# A minibinder for a Streptomyces carboxymuconolactone decarboxylase

The site on this carboxymuconolactone decarboxylase is a largely helical surface where nonpolar side chains lie among charged ones. A binder must cover the greasy patches without burying a charge that has no partner. However plausible they seem, the structures and binding effects below were computed, not measured.

Target: MSARTAAAVALLKESPETLDGFLKLSAIFESTTLDPHSRETVVLTVAERHQCHLCVDMHEAKMAALGPAPDAERLAAVRTFTLRVLASSGAVSDEDLAAFAKAGYTRRNALEVVLGVGTYTLSTFANRLTRAA

Starting 66-residue binder: MIKEVLEKFEKYVFDDKEVEELFEEHEDEVKELFKKNGIEYSSKGILLNYFKNPYAVVYLLDLVKQ

The predicted pose of the binder on its target:
Amino acid sequence: MSARTAAAVALLKESPETLDGFLKLSAIFESTTLDPHSRETVVLTVAERHQCHLCVDMHEAKMAALGPAPDAERLAAVRTFTLRVLASSGAVSDEDLAAFAKAGYTRRNALEVVLGVGTYTLSTFANRLTRAA
Amino acid sequence: MIKEVLEKFEKYVFDDKEVEELFEEHEDEVKELFKKNGIEYSSKGILLNYFKNPYAVVYLLDLVKQ
């Protein structure tokens, strides 16, 4: 992991502004009101969708370090919602919003999913473009 | 000293509590590293969150090695 990660950082660093933006957005995402398991679920969903194997491996390890999730059904809901955001370019249906809310997530959380989608689309696209992943 | 801490973060995946503890032990060194390299942060919490991103850890380690 560290060698692949170092290569990815070196390639992303060709644009110091892009690297800086990613690091700042990632740090802000970690401060959102989504719980840690939900945050990693969003990131894994994005990484899998964009086929960034480095990102999947990295965030699977982070998810494992969090320990068992207390509510797998809730995590399935945020995964589904994240996929709907990706598939619709943000124009999710009222039914999608209702299902997300029923699982216990807030409108604030829906915006935080969007933040995660943007942040980790940035890193996964950059990794794919530079051939790091 | 900060280099050795960053090397630990690079090698291991820590849970949030472990990240917090390592950060607190070395907070002054971390703040000095950020100041020296012009890396802005809005709060201690945001600063801590850099260490949750392996990209940030690798980048910071590269800065220390220069």

Helices 3 and 4 of the binder supplied most of the starting interface. Each trial edited the best design so far, called the incumbent, and was compared with it. All edits refer to binder positions.

## Helix 3 and the start of helix 4

Trial 1, N49I/P54W, greatly reduced predicted binding. Binder N49 had hydrogen-bonded to the backbone of target A27, and binder P54 had opened helix 4 against target M58. Isoleucine's side chain cannot make that bond, and tryptophan may have been too bulky. No reliable pose emerged.

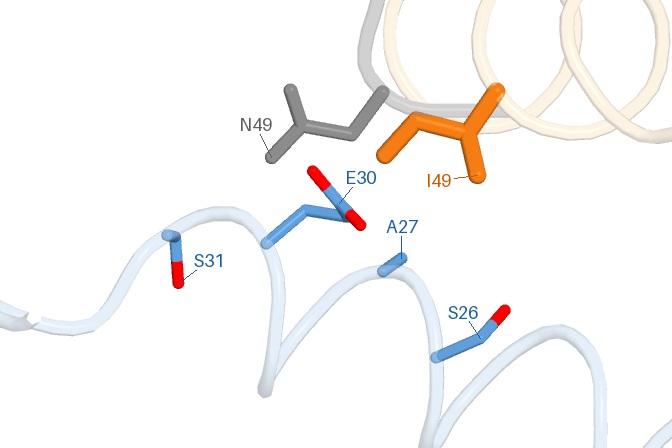
N49I near target S26, A27, E30 and S31, with the old side chain gray, the new one orange and target residues blue. Throughout, dashed lines are the polar contacts of just the one model drawn; the description keeps to bonds found in a majority of the models.

Trial 2 made I46S/Y50A and ranked far lower, with no dependable placement. On helix 3, I46 had covered target A27 and I28, and Y50 had covered target L23 and A27. Shrinking both probably left this nonpolar patch exposed.

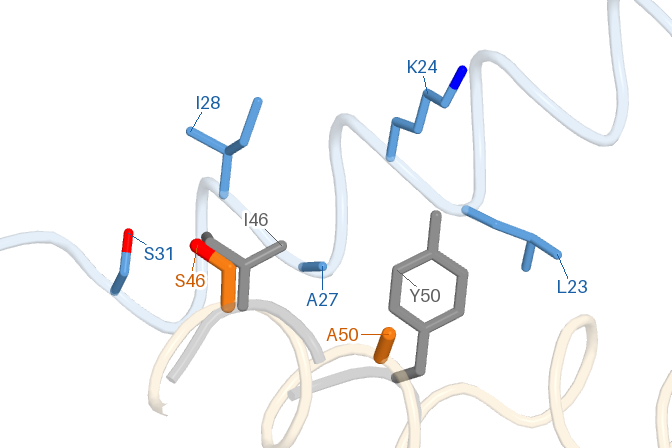
I46S/Y50A laid onto the incumbent's pose, near target L23, A27 and I28.

In trial 3, I46V/Y55N sharply reduced predicted binding and left the pose uncertain. Binder Y55 had nestled among target T5, A8, V9, L12, F22 and M58 while hydrogen-bonding to target N127. Asparagine lacks that reach and nonpolar surface, although the shorter V46 may also have contributed.

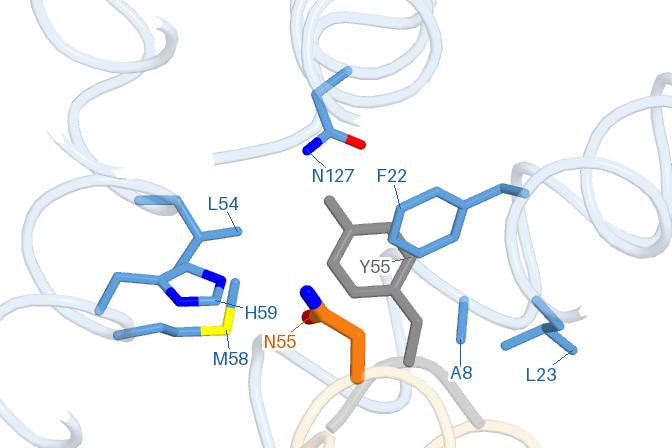
Y55N near target A8, F22, M58 and N127.

Trial 4, P54K/Y55N, ranked far below the incumbent. Besides removing the tyrosine ring, it put a flexible, charged residue where proline had met target M58. Either edit could explain the lack of a credible pose.

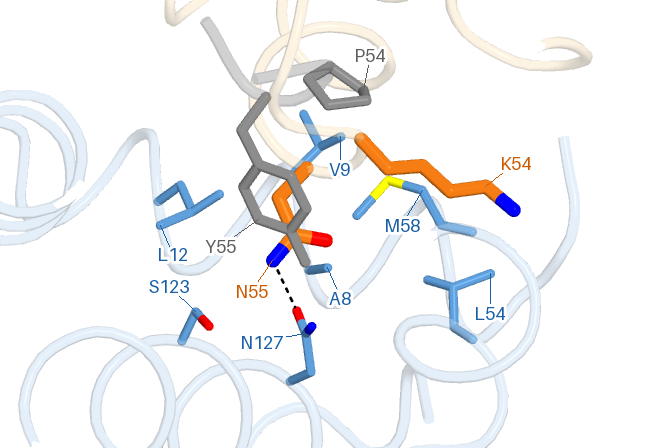
P54K/Y55N near target V9, L12, M58 and N127.

## Along helices 3 and 4

With K52L/Y59L in trial 5, predicted binding was much reduced and docking was unreliable. Binder K52 had touched target E30 and made a main-chain hydrogen bond to target K62. Leucine removed its charge repulsion with target R39, but any benefit may have been outweighed by losing the ring of binder Y59, which had spanned target K13, L19 and L23.

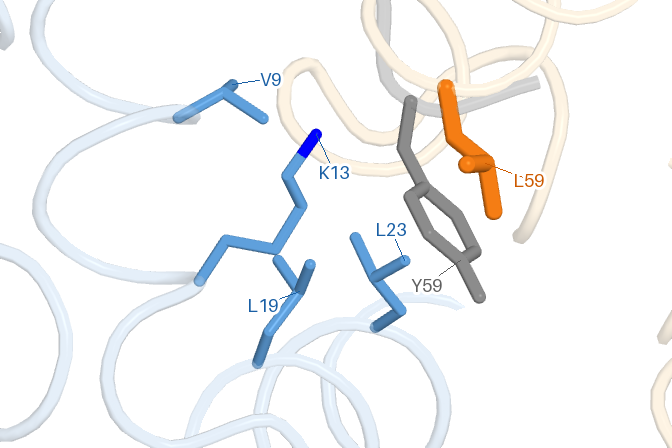
Y59L laid onto the incumbent's pose, near target K13, L19 and L23.

Trial 6, I46M/D62R, ranked much lower and yielded no trustworthy complex. Binder D62 had formed a salt bridge with target K13, so arginine plausibly turned attraction into repulsion. The effect of a flexible methionine beside target A27 and I28 could not be separated from this.

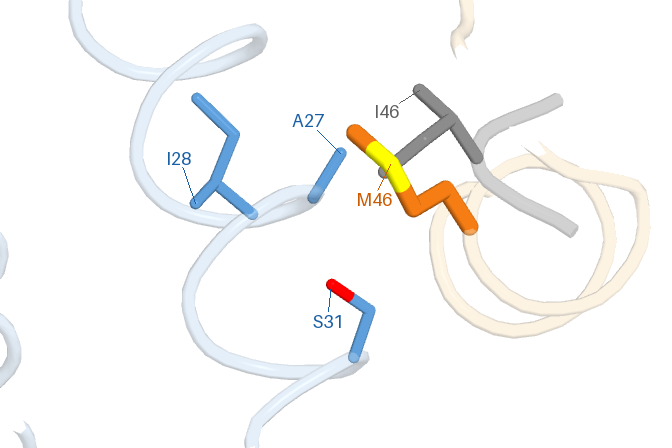
I46M near target A27, I28 and S31.

In trial 7, E40D/K52R/Y55E reduced predicted binding. Binder E55 still touched target V9 and F22 but lost the tyrosine's other contacts, and a carboxylate probably suited those nonpolar surroundings poorly. Binder R52 kept the bond to target K62 while leaving E30 and R39. Loop position 40 only grazed target K24, before and after.

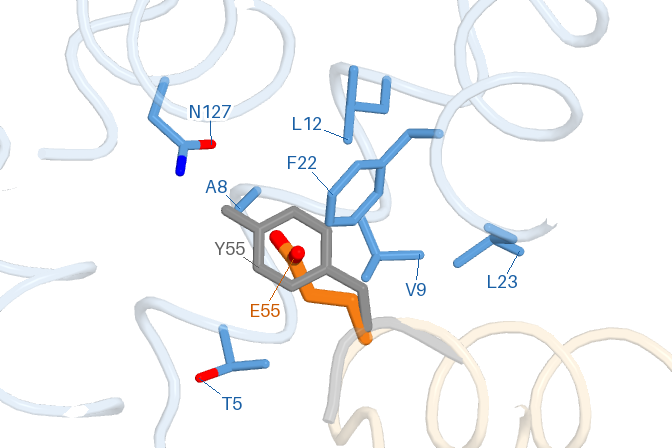
Y55E near target V9, L12, F22 and N127.

Trial 8 introduced I46F/A56P and ranked far lower. Binder F46 added target K24 to the isoleucine's contacts, P56 still met target L23, and binder N49 shifted its hydrogen bond from target A27 to S31. These contacts did not explain the drop, though proline may have strained helix 4.

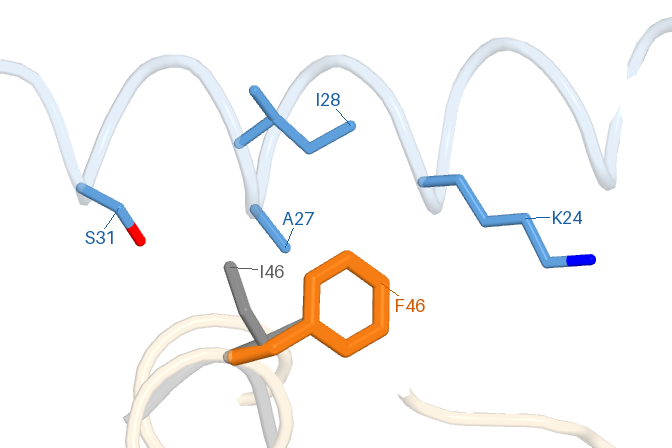
I46F near target K24, A27, I28 and S31.

For E10H/Y59L, trial 9, predicted binding was heavily reduced, and the binder found no convincing position. E10, on helix 1, had rested against target S2. A second loss with Y59L suggested that target K13, L19 and L23 favored a broad aromatic ring, but that edit was never tested alone.

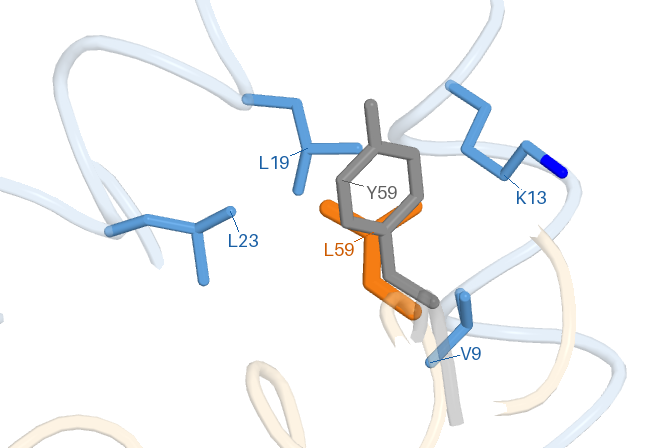
Y59L near target K13, L19 and L23.

Trial 10, N49W/K52H/V58R, ranked far lower, without a well-defined pose. It put rings at both binder positions that touched target E30, removing the hydrogen bond from binder N49 to target A27. It also placed a long cation where binder V58 had fitted against target T5, A6 and V9. Crowding was a plausible cause.

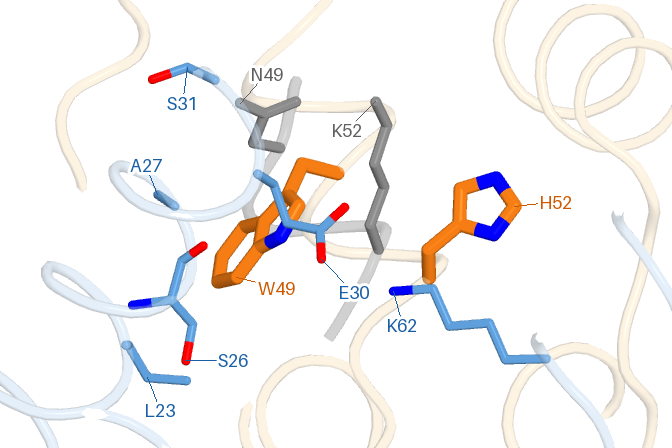
N49W/K52H near target A27, E30 and K62.

## The side facing target M58 and K62

In trial 11, F14Q/P54L greatly reduced predicted binding and gave no reliable complex. Binder F14, in the loop after helix 1, had only brushed target A65. Leucine kept position 54 nonpolar beside target M58, so proline's compact, rigid shape may have mattered, though the lost phenylalanine could have too.

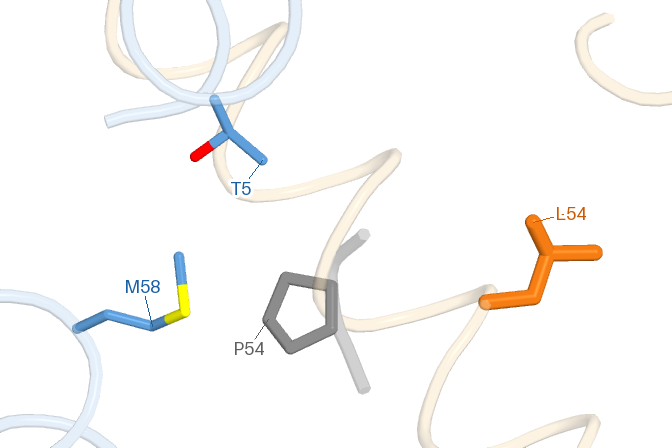
P54L laid onto the incumbent's pose, near target T5 and M58.

Trial 12, K52A/P54R, ranked far beneath the incumbent, again with uncertain placement. Alanine removed the long side chain that had reached target E30, and arginine brought bulk and charge toward target M58, probably a poor match for methionine.

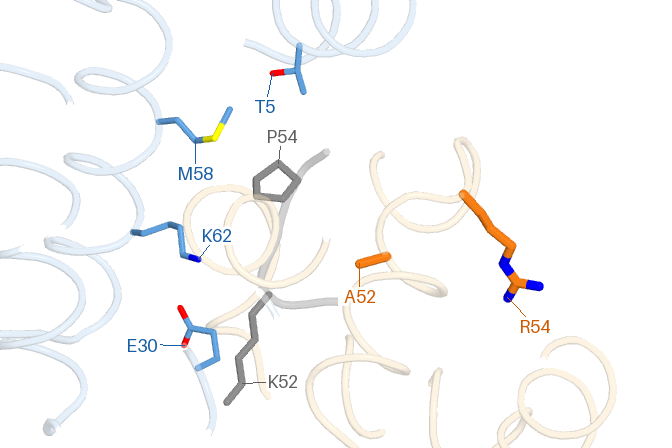
K52A/P54R laid onto the incumbent's pose, near target E30, M58 and K62.

Trial 13 made S42G/D62E, and predicted binding improved. Loop position 42 had no steady target contact with either residue. Binder E62 gave up the salt bridge to target K13 and only skimmed V9 and L12. Elsewhere, binder F14 settled onto target M58, A61 and K62, taking over the latter two from binder V13. That rearrangement may have helped, but the edited residues' own contacts did not explain the gain. Both edits entered the incumbent.

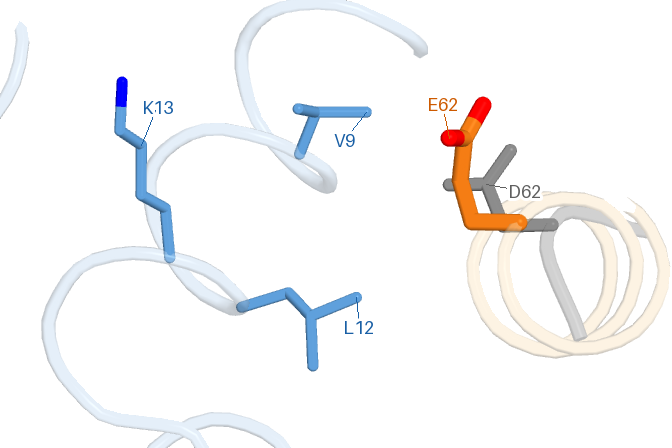
D62E near target V9, L12 and K13.

In trial 14, F14A/Y50R/A56V ranked far lower and could not be placed with confidence. It removed the ring now covering target M58, A61 and K62, put a cation where binder Y50 had lain across target L23, K24 and A27, and enlarged the residue facing target L23. Lost aromatic packing was a likely contributor.

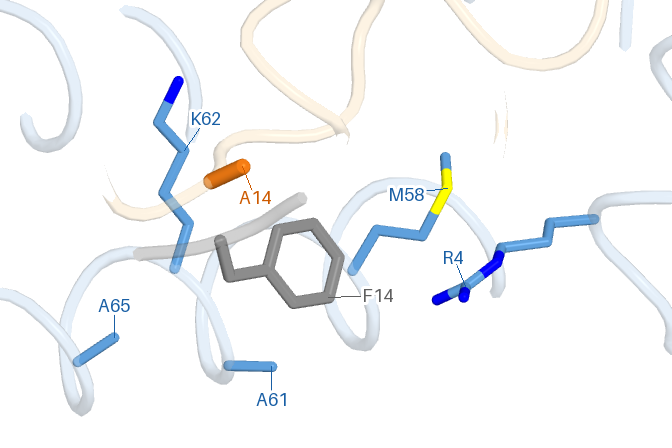
F14A laid onto the incumbent's pose, near target M58, A61 and K62.

Trial 15, M1S/K52R, strongly reduced predicted binding. Binder position 1 stayed clear of the target, while R52 made a main-chain hydrogen bond to target K62, which the lysine had only grazed. Binder F14 left target M58, A61 and K62 as binder V13 moved onto K62 and A65. That shift may have been costly, but its cause was unclear.

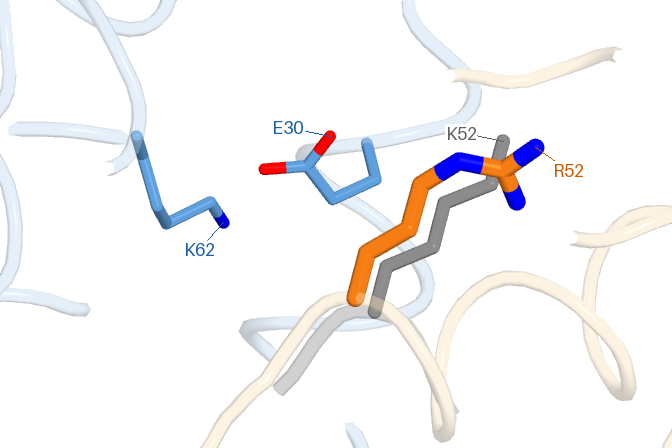
K52R near target E30 and K62.

## Around target E30, R39 and K62

With D16Y/G45E in trial 16, predicted binding improved. On helix 2, binder D16 had sat close to the like charge of target E30. Tyrosine removed that repulsion, hydrogen-bonded to target E30 and K62, and lay against K62. Binder E45, on helix 3, reached target S31, where glycine had made no steady contact. Either edit could have helped, and both were carried forward.

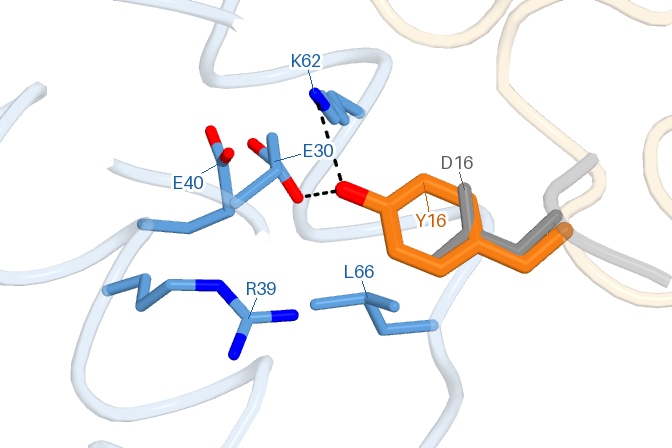
D16Y near target E30, R39, K62 and L66.

Trial 17, E25K/K52R/K65E, ranked higher and became the incumbent. Binder positions 25 and 65 made no steady target contact, and R52 kept the lysine's main-chain bond to target K62. Binder Y16 traded its hydrogen bond with target K62 for one with R39 and gained contact with L66, which may explain the improvement. K52R had also appeared in lower-ranking variants, so it could not be credited alone.

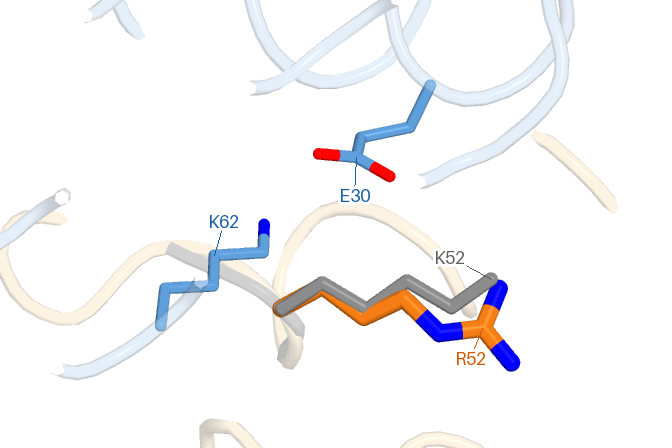
K52R near target E30 and K62.

In trial 18, F14W/A56V reduced predicted binding, and the incumbent stood. Binder W14 touched target M58 and A65 as well as A61 and K62, and V56 still met target L23. Binder Y16 regained its hydrogen bond to target K62, while binder R52 lost its own. The extra bulk may have disturbed the fit despite the wider contact.

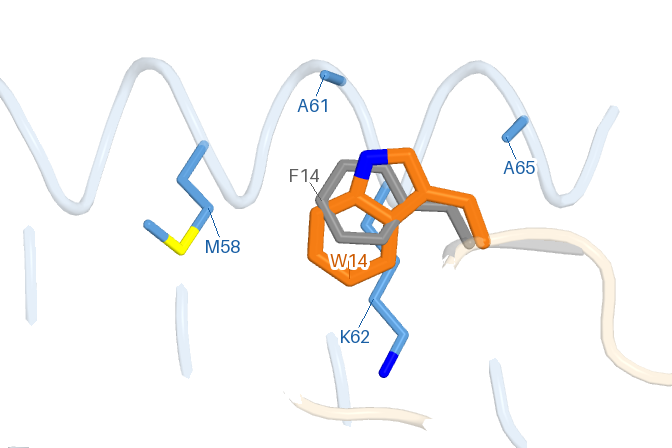
F14W near target M58, A61, K62 and A65.

## What this target wants from a binder

The best design came from trial 17 and carried D16Y/E25K/S42G/G45E/K52R/D62E/K65E. It ranked far higher than the start, with a confidently predicted interface in which binder E62 formed a salt bridge with target K13.

Final binder: MIKEVLEKFEKYVFDYKEVEELFEKHEDEVKELFKKNGIEYGSKEILLNYFRNPYAVVYLLELVEQ

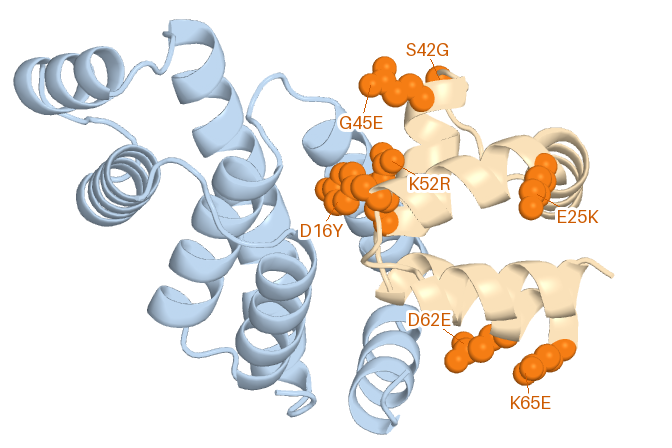
The final complex, with the target pale blue, the binder pale orange and side chains that differ from the start as orange spheres.

Every trial combined edits, so preferences at single positions remained inferences. The predictions favored keeping the nonpolar core: binder Y55 among target V9, L12, F22 and M58, with its hydroxyl at N127; binder Y50 and Y59 around target L23; and binder I46 on target A27 and I28. Compact residues suited binder positions 54, 56 and 58, as proline, alanine and valine.

At the rim, the predictions favored phenylalanine at binder position 14 against target A61 and K62, and tyrosine at 16 bonding to target E30 and R39. They also favored an acid at binder position 62 near target K13 and a long basic residue at 52. Small polar side chains were retained at binder N49, against target A27 and E30, and N53, bonded to target S26.

The predictions disfavored shrinking the interface aromatics, enlarging the compact residues, putting charge into the core, adding proline within helix 4 and facing a target charge with a like one. Broader contact alone did not ensure better predicted binding.